The target was a cupin domain-containing protein from Burkholderiaceae.

Target sequence: MNAEKAHTALALGNRIRSLRQRLKLTLDETATAAGISKPFLSQVERARASPSITSLASIAQALGVTMQYFIDTPDEASPVCRGEALKFFGFADSANQFGRLTNVSMDRKLESILVRMPAGQRRSEVTTHAGEEFLYVISGQIALTLQGATFDLQSGDTAHYESTVPHAWANTGDEETVLLWVGTPRLF

Starting binder: SINFSKMSDKEVEEYLLDLYDEIKKNPDFLKKLSRDERNAYYILKFFFTLYGDDESFKELIEYLKKQ

All structures and binding effects here were computed rather than measured, and they could be mistaken.

The first variant, Y42R/T49I, changed the binder's third helix, where Y42 lay against target K87 and T49 against target E4 and T8. With these mutations, the complex was predicted to form less readily. The binder could not be placed with confidence, so no contacts were available to explain the loss.

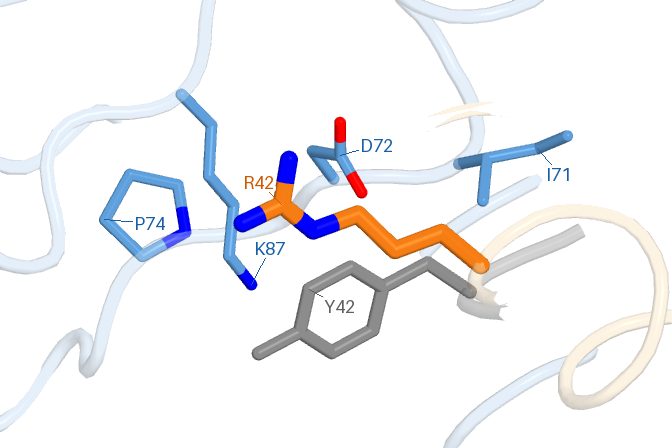
Y42R near target I71, D72 and K87, with the old side chain gray, the new one orange and target residues blue. The close-ups each come from a single predicted structure, whose polar contacts are dashed; the description keeps to bonds found in a majority of the models.

Y42R/K45R again replaced the tyrosine beside target K87, along with a lysine that grazed target E4. Introduced into the starting design, the pair produced a predicted loss in binding. R42 formed a salt bridge with target D72, but R45 sat near the like-charged target K87. Repulsion or the missing ring may have outweighed the bridge.

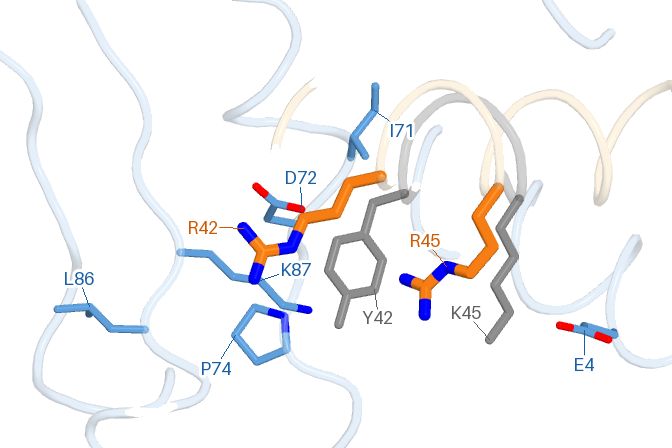
Y42R/K45R with target E4, D72 and K87.

In I43L/Y51H, the original isoleucine touched target M67, and the tyrosine hydrogen-bonded to the backbone of target S50 and P51. The predictions suggested a more potent binder, and this became the working design. L43 reached target I71 as well as M67, while H51 stayed against S50 and kept the P51 bond. Broader hydrophobic contact may have helped, though neither mutation was tested alone.

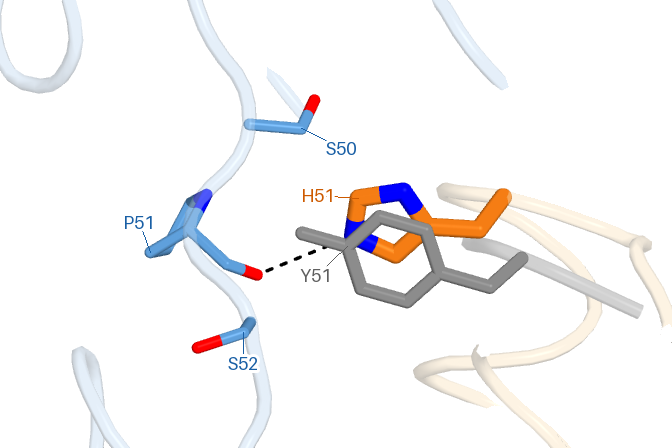
Y51H with target S50, P51 and S52.

N39Q/H51L replaced that histidine and a third-helix asparagine hydrogen-bonded to target Q68. With both mutations, the binder was expected to bind worse. Q39 only brushed target Q68 and F88, and L51 hovered by target S50 to I53. Both hydrogen bonds were gone, a plausible cost, since leucine's side chain cannot donate one and glutamine's amide sits farther out.

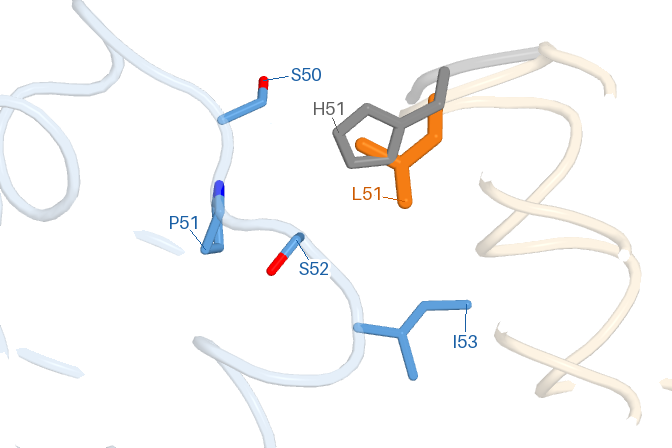
H51L with target S50 to I53, the old binder laid onto the new pose.

L50M altered a third-helix leucine resting on target T8, A9 and S50. Upon this mutation, the modelled complex formed less readily. Methionine kept those neighbors and made a backbone hydrogen bond with target K5, but binder F47 lost target L56. Leucine's shape perhaps seated the helix better.

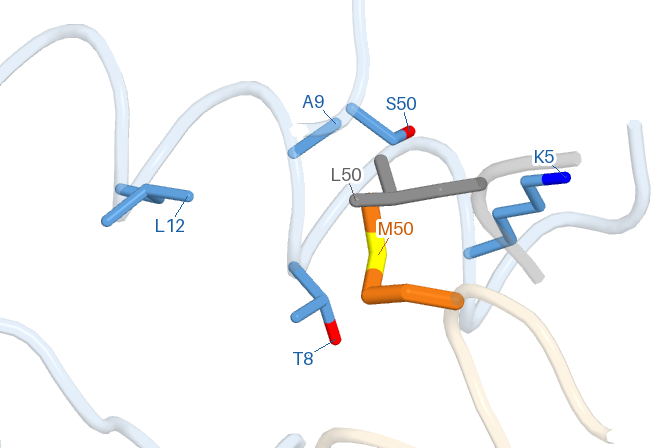
L50M with target K5, T8, A9 and S50.

N39D/L50F changed the same leucine and the asparagine bonded to target Q68. In the working design, it produced a large predicted loss. F50 added contact with target K5 and L12, while D39 lost the hydrogen bond and lay near the negative target D72. Charge repulsion, an oversized ring or both could have been responsible.

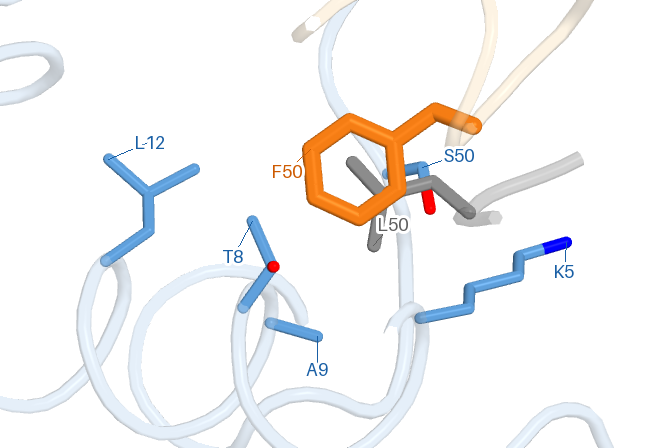
L50F with target K5, T8, A9 and L12.

R35W replaced a third-helix arginine that had no stable contact in the working design, though at the start it had lain by target F88 and R116. The mutation was predicted to make the binder more potent and was carried forward. Tryptophan settled against target F88 and the strand residues L114, R116 and V178, and binder D36 gained a salt bridge with R116. A broad, neutral ring probably suited this largely hydrophobic patch better than another positive charge.

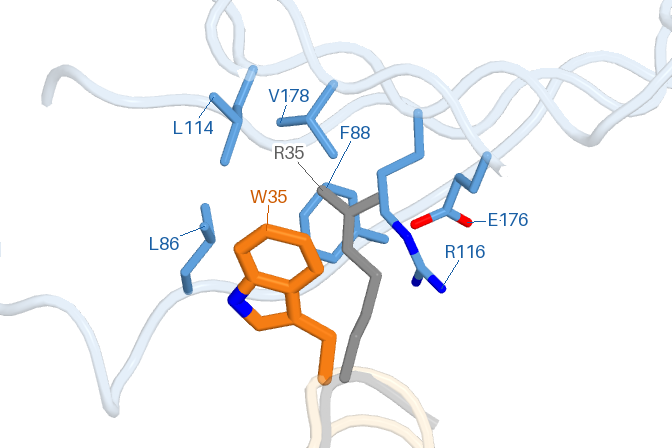
R35W with target F88, L114, R116 and V178, the old binder laid onto the new pose.

L50E/H51K put charges in place of the leucine on target T8 and A9 and the histidine bonded to target P51. The binder was then expected to bind worse. E50 scarcely met the target, and K51 touched target S50 without the P51 bond. Losing either the nonpolar contact or the bond could account for this.

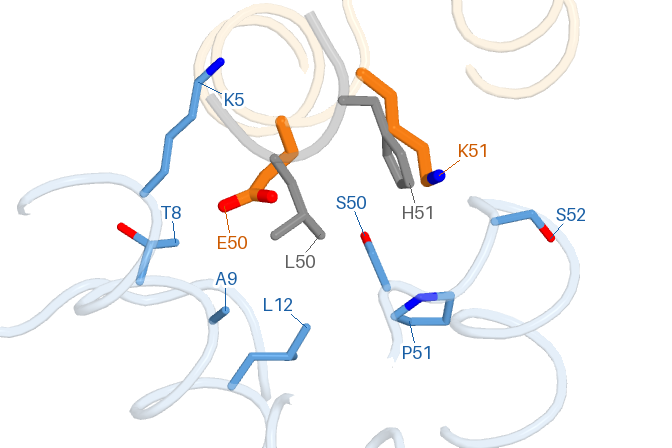
L50E/H51K with target T8, A9, S50 and P51.

Q67M changed the binder's last residue, which only skimmed target Q68. The complex was computed to form about as readily, and the working design stayed unchanged. Methionine was just as peripheral, which likely explained the indifference.

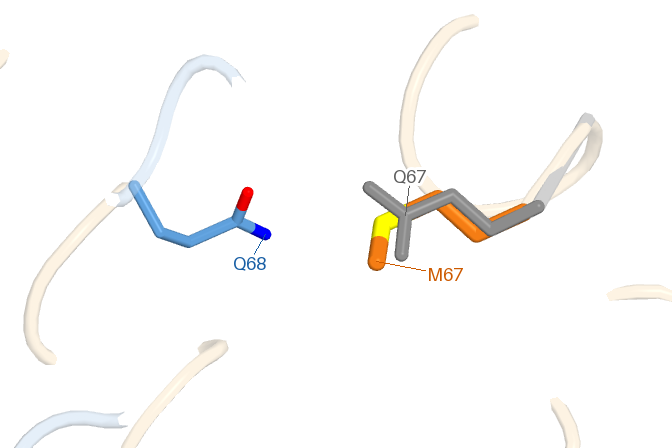
Q67M with target Q68.

L43K replaced the leucine lying against target M67 and I71. It produced essentially no net change in predicted binding and was not kept. Lysine still touched I71 and hydrogen-bonded to target Q68, while binder Y63 lost its own bond to Q68. The gains and losses may have cancelled.

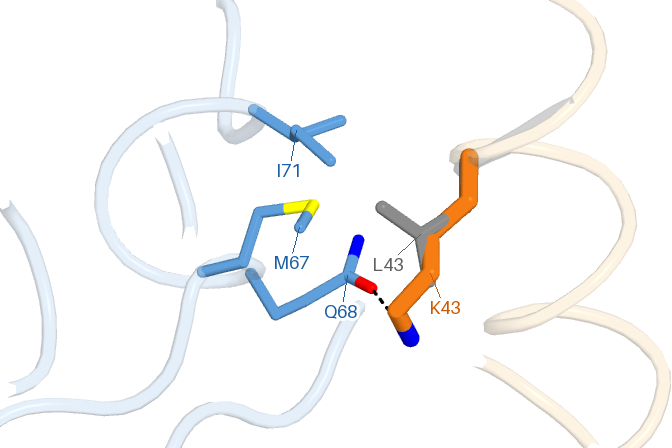
L43K with target M67, Q68 and I71.

L30F/H51W changed a second-helix leucine touching target E84 and the histidine at target S50 and P51. The pair appeared to give a more potent binder in the predictions and joined the working design. F30 stayed on E84, while W51 kept the P51 bond and spread over target S52, I53 and L56. Binder E59 also gained hydrogen bonds to target T54. An indole offers both a donor and a wide nonpolar face, which may explain the gain, although F30 could have contributed.

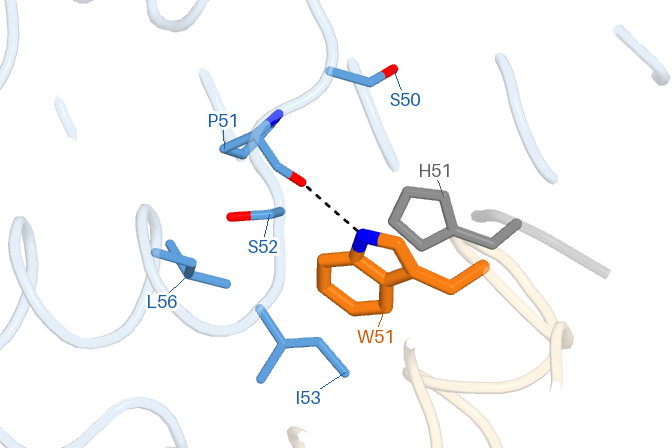
H51W with target P51, S52, I53 and L56.

L60M altered a fourth-helix leucine just within reach of target I53 and M67. With it, the binder was expected to bind worse. Methionine actually made firmer contact with I53, so the contacts did not explain the result.

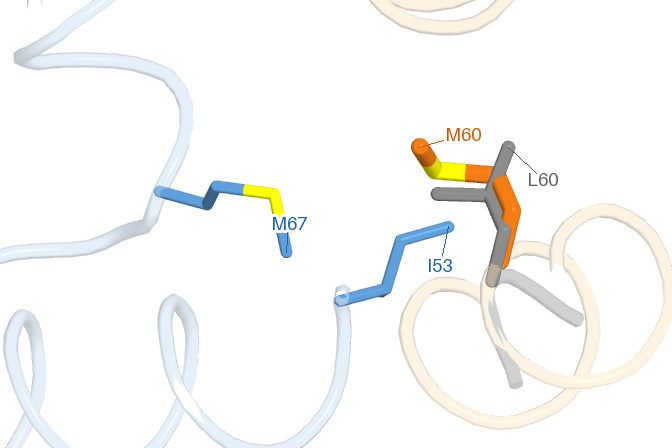
L60M with target I53 and M67.

L50E/L60M combined that mutation with replacement of the leucine on target T8 and A9. The modelled complex formed far less readily. E50 retained only T8, M60 hardly reached target I53, and binder F46 lost target L12 and L56. Since L60M alone had cost less, the glutamate probably added to the damage by bringing charge to a nonpolar contact.

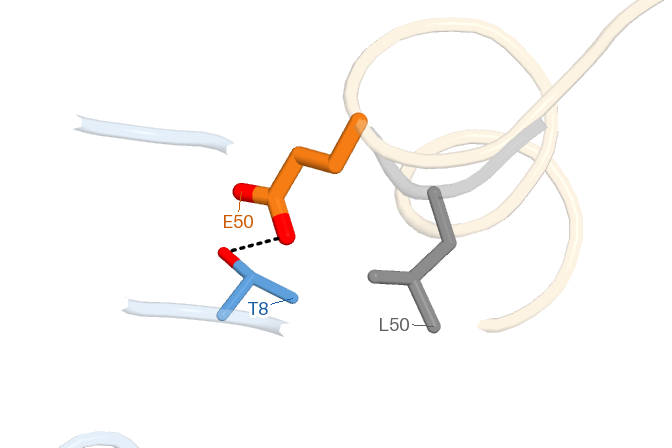
L50E with target T8, the old binder laid onto the new pose.

N39G/L50I changed the same leucine and the asparagine, which by now lay against target F88 and hydrogen-bonded to its backbone. The result was a predicted loss in binding. I50 preserved the contacts with target T8 and A9 and made a backbone bond with target K5, but G39 had no lasting contact. The missing amide could have mattered, as could the poorer helix propensity of both replacements.

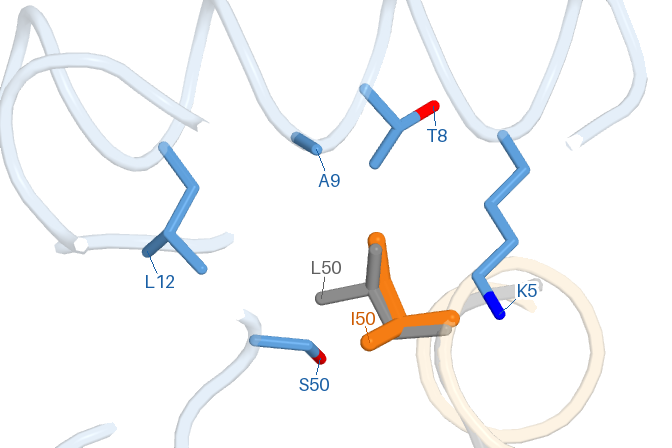
L50I with target K5, T8 and A9.

L43M replaced a leucine that now touched only target I71. The binder was predicted to be about equally potent, and leucine was retained. Methionine also reached target M67 and Q68, to no evident benefit, suggesting again that this position tolerated different long side chains.

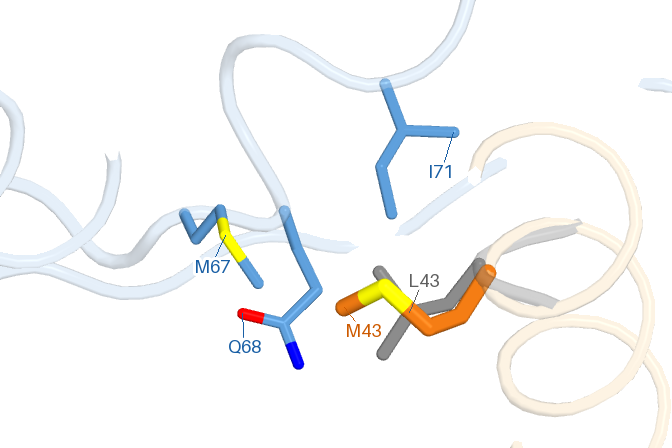
L43M with target M67, Q68 and I71.

T49Y/L64S changed the threonine against target E4 and T8 and a fourth-helix leucine that grazed target Q68. With both, the binder was expected to bind far worse. Y49 kept the same neighbors, S64 made no stable contact, and binder E59 lost its bond to the side chain of target T54. These modest changes hardly explained so large a loss; serine may have weakened the binder's own packing.

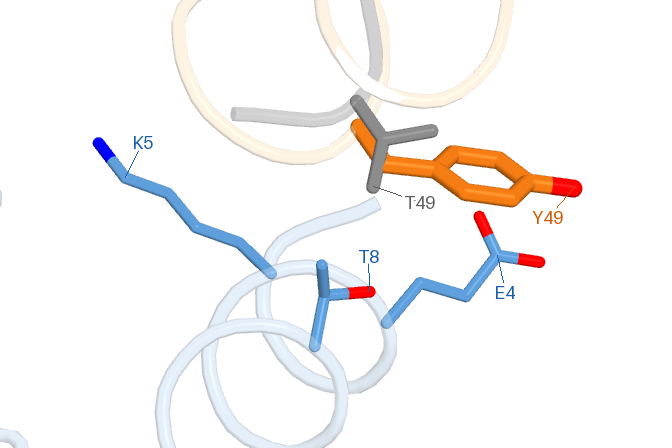
T49Y with target E4, K5 and T8.

The best design overall carried L30F/R35W/I43L/Y51W. It was predicted to bind far better than the start, with a confidently modelled interface.

Final binder: SINFSKMSDKEVEEYLLDLYDEIKKNPDFFKKLSWDERNAYYLLKFFFTLWGDDESFKELIEYLKKQ

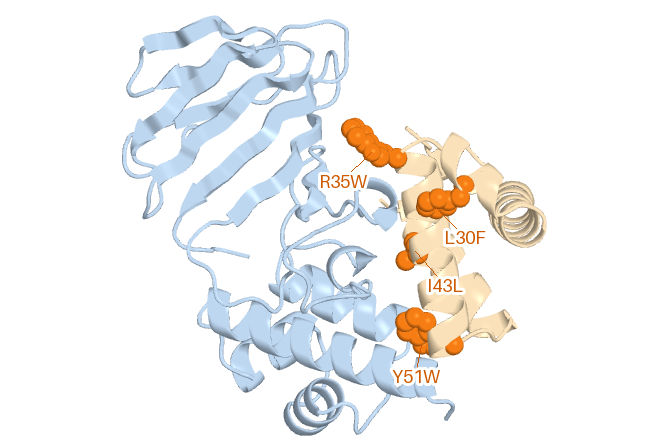
The final complex, with the target pale blue, the binder pale orange and side chains that differ from the start as orange spheres.

For this target, the predictions favored a binder whose third helix carried large aromatics at two separate patches. W35, the clearest single gain, covered target F88, L114, R116 and V178, with D36 pairing with R116. At position 51, a ring able to donate a hydrogen bond to the backbone of target P51 was favored, and tryptophan also covered target I53 and L56. Between them, binder F46 and F47, never varied, supplied hydrophobic contact, while E59 and Y63 on the fourth helix hydrogen-bonded to target T54 and Q68, respectively.

The predictions also favored keeping leucine at 50, against target T8 and A9, and at 60. Binder N39, Y42 and T49 seemed best left alone, though each was changed only alongside another mutation. Position 43 accepted leucine, lysine or methionine, and the terminal residue mattered little. The choices to avoid appeared to be charge at 50 and like charges beside target D72, K87 or R116, and extra contacts alone did not ensure better predicted binding.